# A nanobody against an archaeal DUF167 protein

A lysine stands out in this site, rising from a strand with a leucine on either flank. It belongs to our target, an archaeal DUF167 domain-containing protein, and the binder is a nanobody. All structures and outcomes here are computed by a structural model, so they are plausible but experimentally untested.

Target: MDIADYIIDDKVRIKVIPNSSRTELVDDNRLKLYLKAVPEKNKANMQIITFFKKKFNRKVLIKSGLKSREKVLLVIPQSKSI

Starting nanobody: QVQLQESGGGLVQPGGSLRLSCAASGRTFGITSMSWFRQAPGKEREFVATAYVEIDLTFYADSVQGRFTVSRDNAKNTVYLQMNSLKPEDTAVYYCAILDERRPSGAMDYWGQGTQVTVSS

The predicted pose of the binder on its target:
């Protein structure tokens, strides 16, 4: 999967599917991120950020949906200046 | 709609500590996270740390992990960066930035003016 194809206006929209047997990102009519995380939302949010860094070498912040399975991630720009 | 004011920068010796503050004012409703970035002369601006407003979640760039601590005072709409064990490579202008989940922008939604941190013998 080329994650760049899913980055629109520096954002990635995902649906989180927790309590999965493995962690993987799947395009199934939309991006779904399967996580091994327990239901506690802070743990799921940390796993998402770690996953994008490890899998795609991309730093992300959760822009919206901190307490929701529907999340918008902001890809942190490596901008040179203001 | 939102103004960010950083403070607490200065000159410090290697191994020293500083505490930066960033106060948000104006229309602060909807702020999702408050973050610190820095830019050294001749380098690109880089991520340092983030604290989320509504949940107890923080994280850091690898280069500062274990030395810097980000925290917040939600009553004051203020984020802090405690910088310990400072090194010359930490010398930079430090910027506060926020995400506002109500804005549709593709980047950090608001930036402060920055505060200079200089670590030198």
């Amino acid at each position: 999967m080329d994650i760049a194809d899913y980055i629109i206006d520096d954002k990635v929209r995902i649906k989180v599917i927790p309590n999965s047997s493995r962690t993987e990102l799947v395009d199934d009519n939309r991006l779904k991120l399967y996580l091994k995380a327990v239901p506690e939302k802070n743990k799921a949010n940390m796993q998402i950020i770690t996953f994008f860094k490890k899998k795609f070498n991309r730093k992300v912040l959760i822009k919206s949906g901190l307490k929701s399975r529907e999340k918008v991630l902001l890809v942190i720009p490596q901008s040179k200046s203001i | 709609q939102v103004q960010l004011q950083e403070s607490g920068g200065g000159l410090v010796q290697p191994g020293g500590s500083l505490r930066l503050s960033c106060a948000a004012s104006g229309r602060t409703f909807g702020i999702t996270s408050m973050s610190w970035f820095r830019q050294a002369p001749g380098k690109e601006r880089e991520f340092v740390a983030t604290a989320y407003v509504e949940i107890d979640l923080t994280f850091y760039a690898d280069s500062v992990q274990g030395r810097f601590t980000v925290s917040r005072d939600n009553a004051k709409n203020t984020v802090y960066l405690q910088m310990n064990s400072l090194k010359p490579e930490d010398t930079a202008v430090y910027y506060c930035a926020i995400l506002d989940e109500r804005r549709p922008s593709g980047a950090m939604d608001y930036w402060g003016q920055g505060t200079q941190v200089t670590v030198s013998s």

Numbering is sequential along each chain, without an antibody scheme. The lysine is target Lys63, flanked by Leu61 and Leu74. It forms a salt bridge with binder Asp109 and hydrogen bonds to the CDR3 backbone, while CDR2 reaches the target helix bearing Met46 and Ile49. Each variant is compared with the reference, the best design so far. All mutations are in the binder.

## CDR2 and its surroundings

Ile55His is expected to weaken the complex. Ile55, in CDR2, rests against target Asn42 and Leu66, and with histidine the model finds no reliable placement for the binder. A polar ring may suit Leu66 less well in this setting. We keep the starting design.

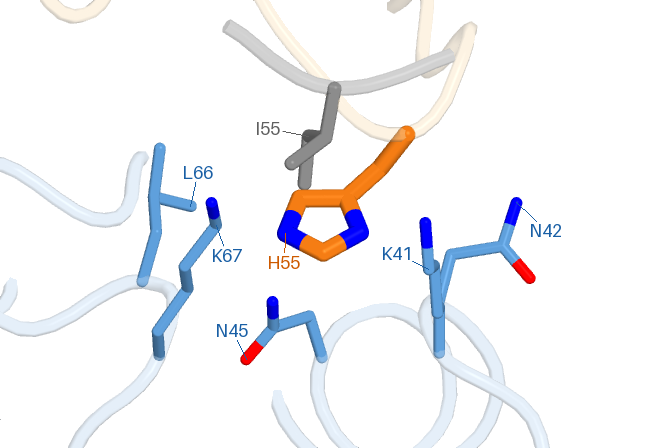
Ile55His near target Asn42 and Leu66, with the old side chain gray, the new one orange and target residues blue. Dashes in these pictures mark polar contacts in a single prediction; the text goes by what most predictions agree on, which may be fewer bonds.

With Thr50Ala, Tyr52Met, Asp100Glu and Ala107Gly together, the binder is predicted to bind more tightly, and this becomes the reference. In CDR2, Ala50 only grazes target Leu61, where threonine made fuller contact. Met52 stays against target Ile62 but gives up the tyrosine's Leu66 contact and its hydrogen bond to the Ile62 backbone, which binder Thr32 now engages.

In CDR3, Glu100 keeps the backbone bond to target Lys63, Gly107 lies lightly along target residues 9 to 11, and Met108 gains target Leu74, though Pro104 loses its bond to target Lys11. Smaller side chains may let the loops settle closer, but no single mutation can be credited.

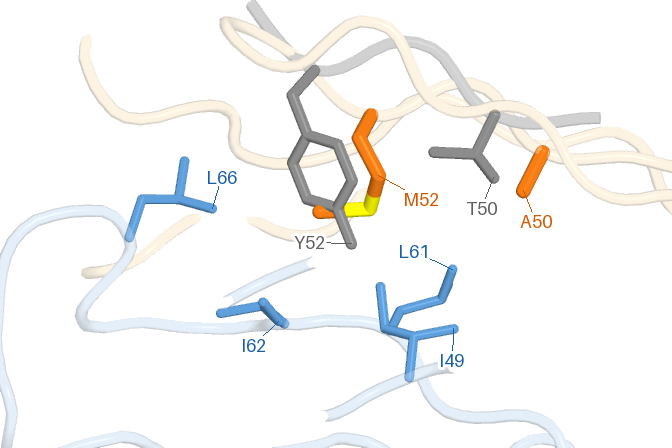
Tyr52Met and Thr50Ala, shown with target Ile49, Leu61, Ile62 and Leu66.

## CDR3 over the central strand

Leu99Gln is a predicted regression from the reference. Leu99 spans target Leu61, Leu74 and Lys63; glutamine keeps the latter two but loses Leu61. Binder Pro104 regains its bond to target Lys11, while the salt bridge from binder Glu54 to target Lys67 disappears. An amide is probably a poor match for this greasy patch.

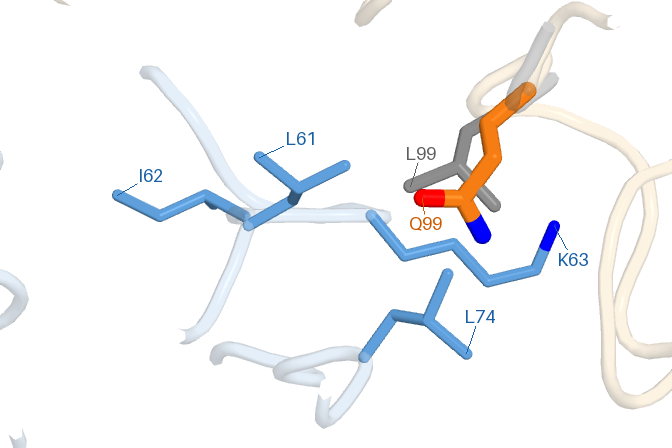
Leu99Gln among target Leu61, Lys63 and Leu74.

For Phe59Leu, Leu99Phe, Arg103Lys and Gly107Ala combined, modelled binding deteriorates. Phe99 keeps the leucine's partners, but the binder shifts. In CDR2, Leu59 retains target Leu61 while losing Ile49 and Val60, and in CDR3, Ala107 just brushes target Ser64. The backbone bonds from binder positions 100 and 103 to target Lys63, and from 105 to Lys11, are lost. That disruption plausibly explains the decline, though we cannot assign it to one mutation.

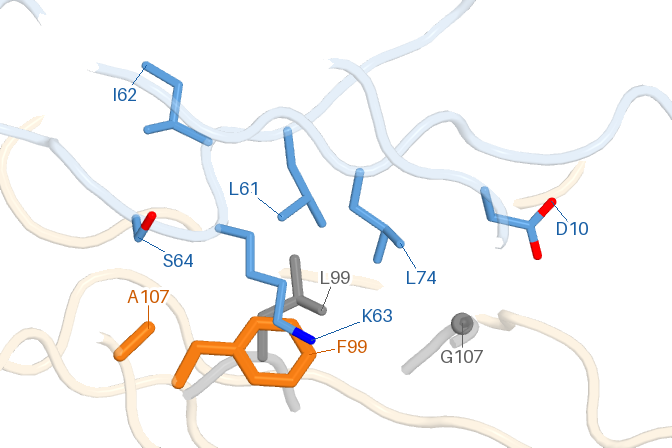
Leu99Phe and Gly107Ala, with target Asp10, Leu61, Lys63, Ser64 and Leu74.

On its own, Leu99Phe sharply reduces predicted binding. The leucine's fit among target Leu61, Lys63 and Leu74 gives way to an uncertain docking. Hydrophobicity seems insufficient here: the ring may be too bulky to fit without displacing CDR3.

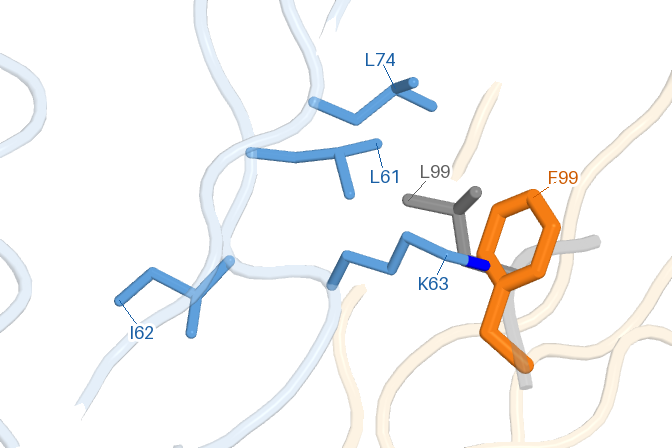
Leu99Phe beside target Leu61, Ile62, Lys63 and Leu74.

Glu101Leu is expected to weaken the complex greatly. Glu101, in CDR3, lies against target Ser64, and the leucine variant has no dependable binding geometry. This edge of the interface may prefer a polar side chain, although that modest contact does not explain so large an effect.

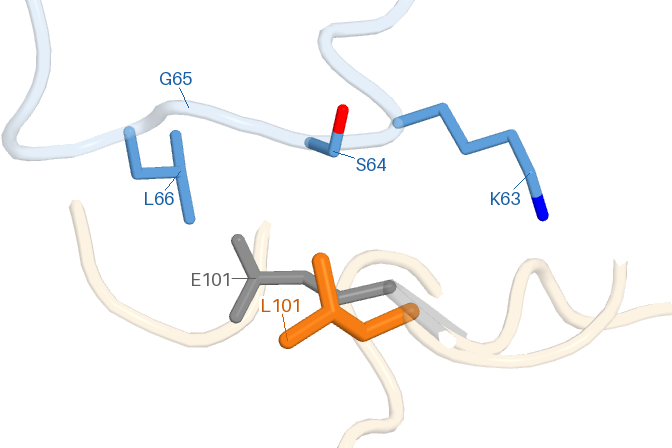
Glu101Leu near target Lys63, Ser64, Gly65 and Leu66.

With Leu99Ile, Glu100Asp, Arg103Glu and Gly107Arg, all in CDR3, the binder is predicted to bind more loosely. The original residues cover the target's leucine patch, bond to Lys63 through their backbone and approach the Asp9 loop. The model cannot place the variant with confidence, so the cause remains unresolved, and the reference stands.

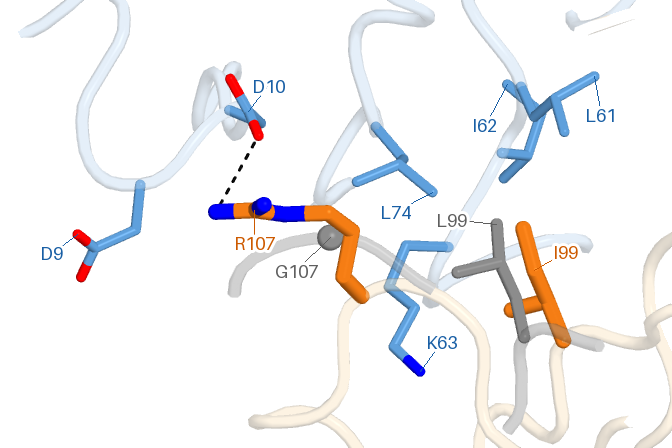
Leu99Ile and Gly107Arg, with target Asp9, Asp10, Leu61, Lys63 and Leu74.

## The aspartate loop and the wider contact surface

Gly106Val is a computed improvement and becomes the reference. Glycine at this CDR3 position only skims target Asp9 and Lys11, whereas valine sits against Asp9. Next door, binder Gly107 gains a backbone-to-backbone hydrogen bond with Asp9 and another from its backbone to Lys11. Valine restricts the main chain and may hold it in a shape suited to these bonds, apparently outweighing the lost contact between binder Met108 and target Leu61.

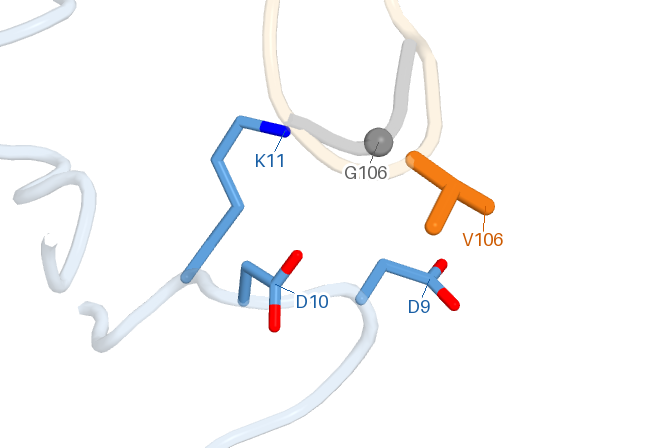
Gly106Val alongside target Asp9, Asp10 and Lys11.

For Leu57Tyr, Leu99Val and Glu101Arg together, predicted binding stays about the same, and the mutations are not kept. Tyr57 in CDR2 preserves the contacts with target Met46 and Ile49, and Arg101 still meets target Ser64 despite its reversed charge. The shorter Val99 keeps target Lys63 but reaches neither flanking leucine, and binder Gly107 loses its bond to target Lys11. New contacts from binder Ser33 to target Leu61 and binder Glu54 to target Leu66 may compensate.

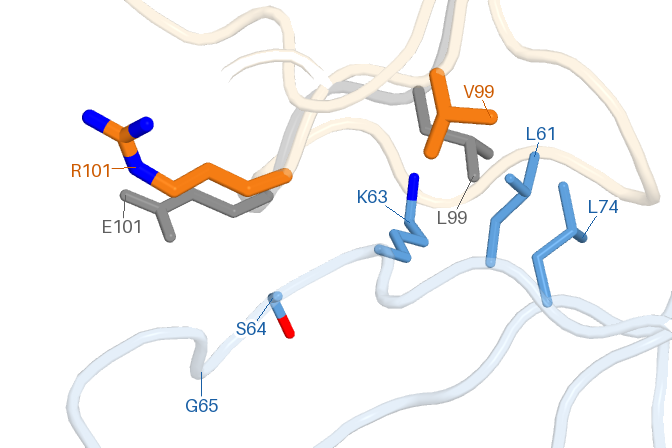
Leu99Val and Glu101Arg, with target Leu61, Lys63, Ser64 and Leu74.

Together, Ile55Ser, Phe59Trp, Gly107Tyr and Asp109Asn severely reduce modelled binding. No credible complex emerges, so we can reason only from the reference. Serine offers less surface to target Asn45, Met46 and Leu66, and tryptophan adds bulk near target Ile49 and Leu61. Tyrosine replaces a glycine lying close to target Asp9, and asparagine cannot form the salt bridge with target Lys63. Any of these could contribute.

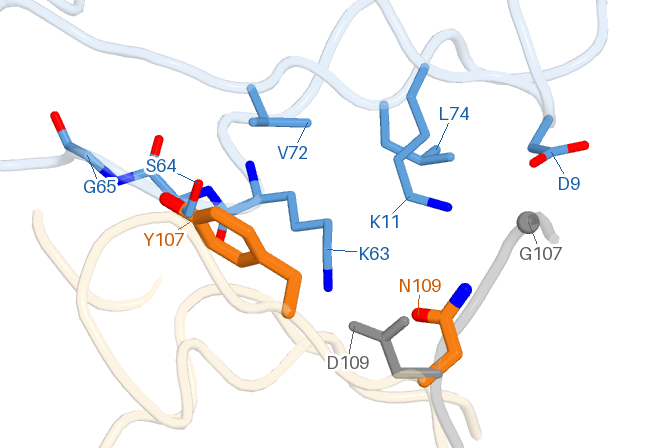
Gly107Tyr and Asp109Asn laid onto the reference pose, with target Asp9, Lys11, Lys63 and Leu74.

Leu57Phe, Glu101Asp, Arg103Thr and Gly107Arg are expected to weaken the complex substantially. Phe57 and Thr103 retain their predecessors' contacts, and Asp101 adds a hydrogen bond to the backbone of target Gly65. Arg107 forms a salt bridge with target Asp10, but the glycine's bonds to Asp9 and Lys11 vanish, as does the contact between binder Val106 and Asp9. Binder Ile55 also leaves target Leu66, and binder Phe59 leaves target Ile49. The new polar contacts seem not to repay these losses, though no mutation is isolated.

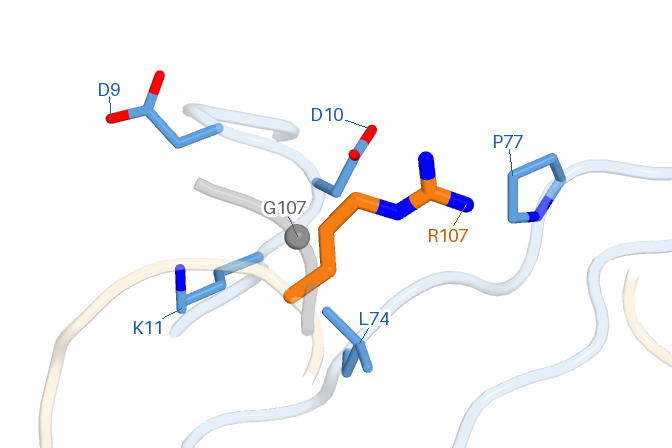
Gly107Arg near target Asp9, Asp10, Lys11 and Leu74.

## CDR1, CDR2 and the helix side

With Ile55Leu, Leu57Arg and Leu99Phe, the binder is predicted to bind far more loosely. In the reference, Ile55 and Leu57 cover the target helix around Met46 and Leu99 covers the strand; the variant's position is uncertain. Arginine may be ill suited to the nonpolar helix face, but Leu99Phe alone was already very costly, so we learn little about the others.

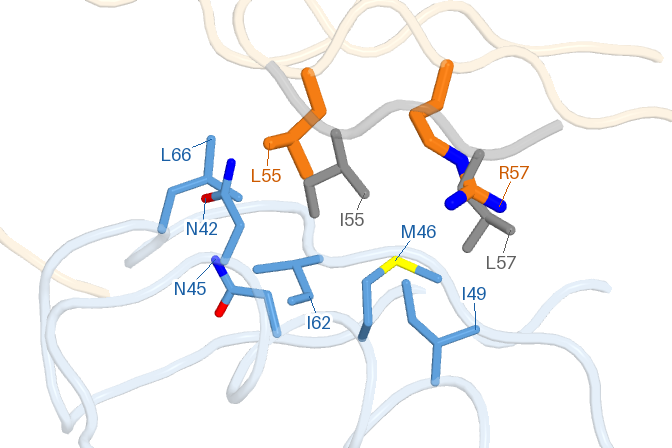
Ile55Leu and Leu57Arg, with target Asn45, Met46, Ile49 and Leu66.

Ser33Arg is a large predicted step down from the reference. This CDR1 serine makes only glancing contact with target Leu61, yet arginine leaves the model unable to dock the binder convincingly. There is probably little room for a long side chain, and its positive charge would lie near target Lys63.

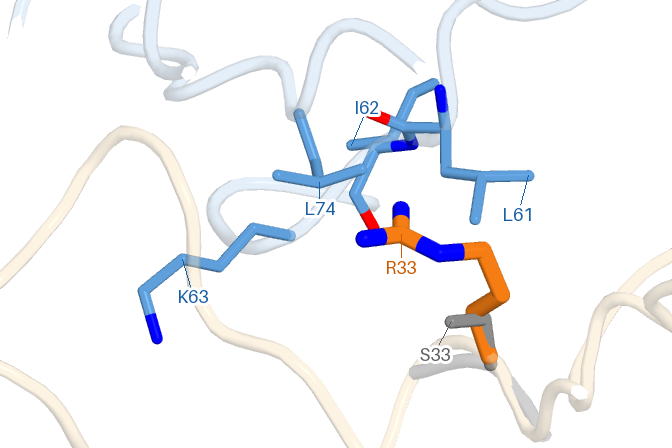
Ser33Arg laid onto the reference pose, with target Leu61, Ile62, Lys63 and Leu74.

For Phe59Ile, computed binding improves, and we carry it forward. The CDR2 phenylalanine contacts target Ile49, Lys59 and Leu61; isoleucine keeps Ile49 and Lys59 but drops Leu61. A compact, branched side chain may sit more comfortably between helix and strand, though the contacts themselves do not explain the gain.

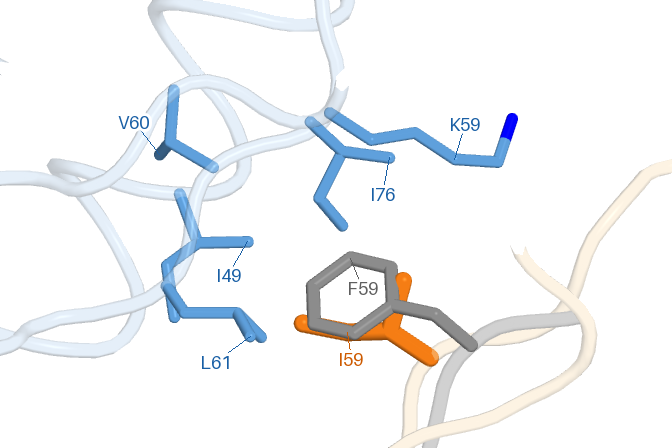
Phe59Ile among target Ile49, Lys59, Val60 and Leu61.

Glu54Asp does not appreciably alter predicted binding. The CDR2 glutamate forms a salt bridge with target Lys67, while the shorter aspartate finds no consistent partner. That bridge therefore seems to contribute little, and the reference keeps Glu54.

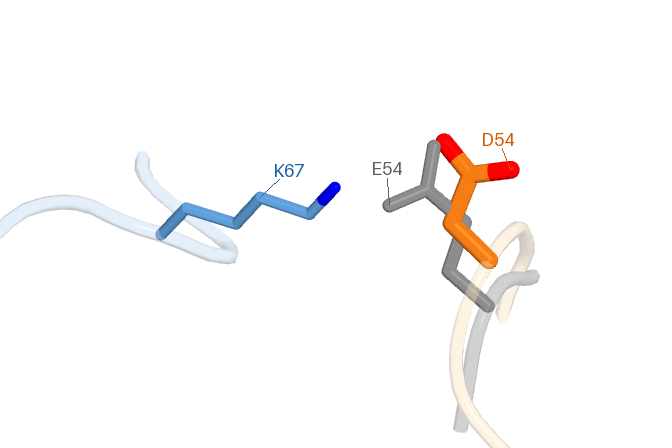
Glu54Asp shown with target Lys67.

Glu54Asp, Ile55His and Arg102Ser together are expected to strengthen the complex, and all are adopted. Asp54 trades the bridge to target Lys67 for a hydrogen bond to Asn45 and contact with Leu66. His55 keeps target Asn42 but releases Asn45, while CDR3 position 102 has no persistent contact before or after.

Glu54Asp alone was neutral, and Ile55His alone was unfavorable in the starting design. The two may cooperate, with aspartate taking over surface that isoleucine vacates, but Arg102Ser or the earlier mutations could equally matter.

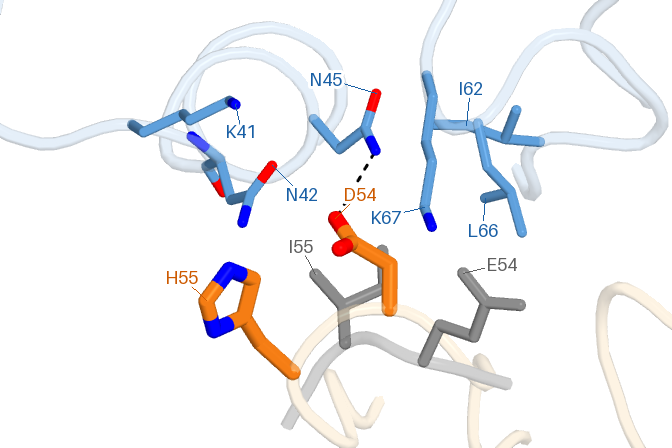
Glu54Asp and Ile55His, with target Asn42, Asn45, Leu66 and Lys67.

## What this target wants

This last variant is the best overall, with a confidently modelled interface and predicted binding far better than at the start. It carries Thr50Ala, Tyr52Met, Glu54Asp, Ile55His, Phe59Ile, Asp100Glu, Arg102Ser, Gly106Val and Ala107Gly.

Final nanobody: QVQLQESGGGLVQPGGSLRLSCAASGRTFGITSMSWFRQAPGKEREFVAAAMVDHDLTIYADSVQGRFTVSRDNAKNTVYLQMNSLKPEDTAVYYCAILEESRPSVGMDYWGQGTQVTVSS

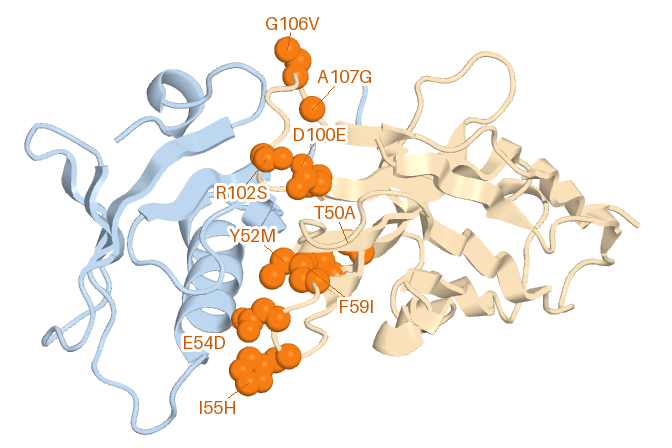
The final complex, with the target pale blue, the binder pale orange and side chains that differ from the start as orange spheres.

The predictions favor a binder organized around target Lys63, with an acid at binder position 109 and backbone hydrogen bonds from 100 and 103, while binder Thr32 engages the strand's main chain. For target Leu61 and Leu74 they favor a medium aliphatic side chain at binder 99, preferably leucine. At the Asp9 loop, the preferred binder pair is Val106 and Gly107, whose backbone bonds to the target.

Toward the helix, the favored binder has Ile59 and Leu57 against target Ile49 and Met46, with Ala50 and Met52 on the adjoining strand. Its polar Asp54 and His55 suit the target's asparagines, but are supported only as a set with Ser102.

The predictions argue against arginine at binder 33, phenylalanine or glutamine at 99, and leucine at 101, where a polar residue seems safer. Larger residues at 107 also look risky, although that evidence comes entirely from combined mutations.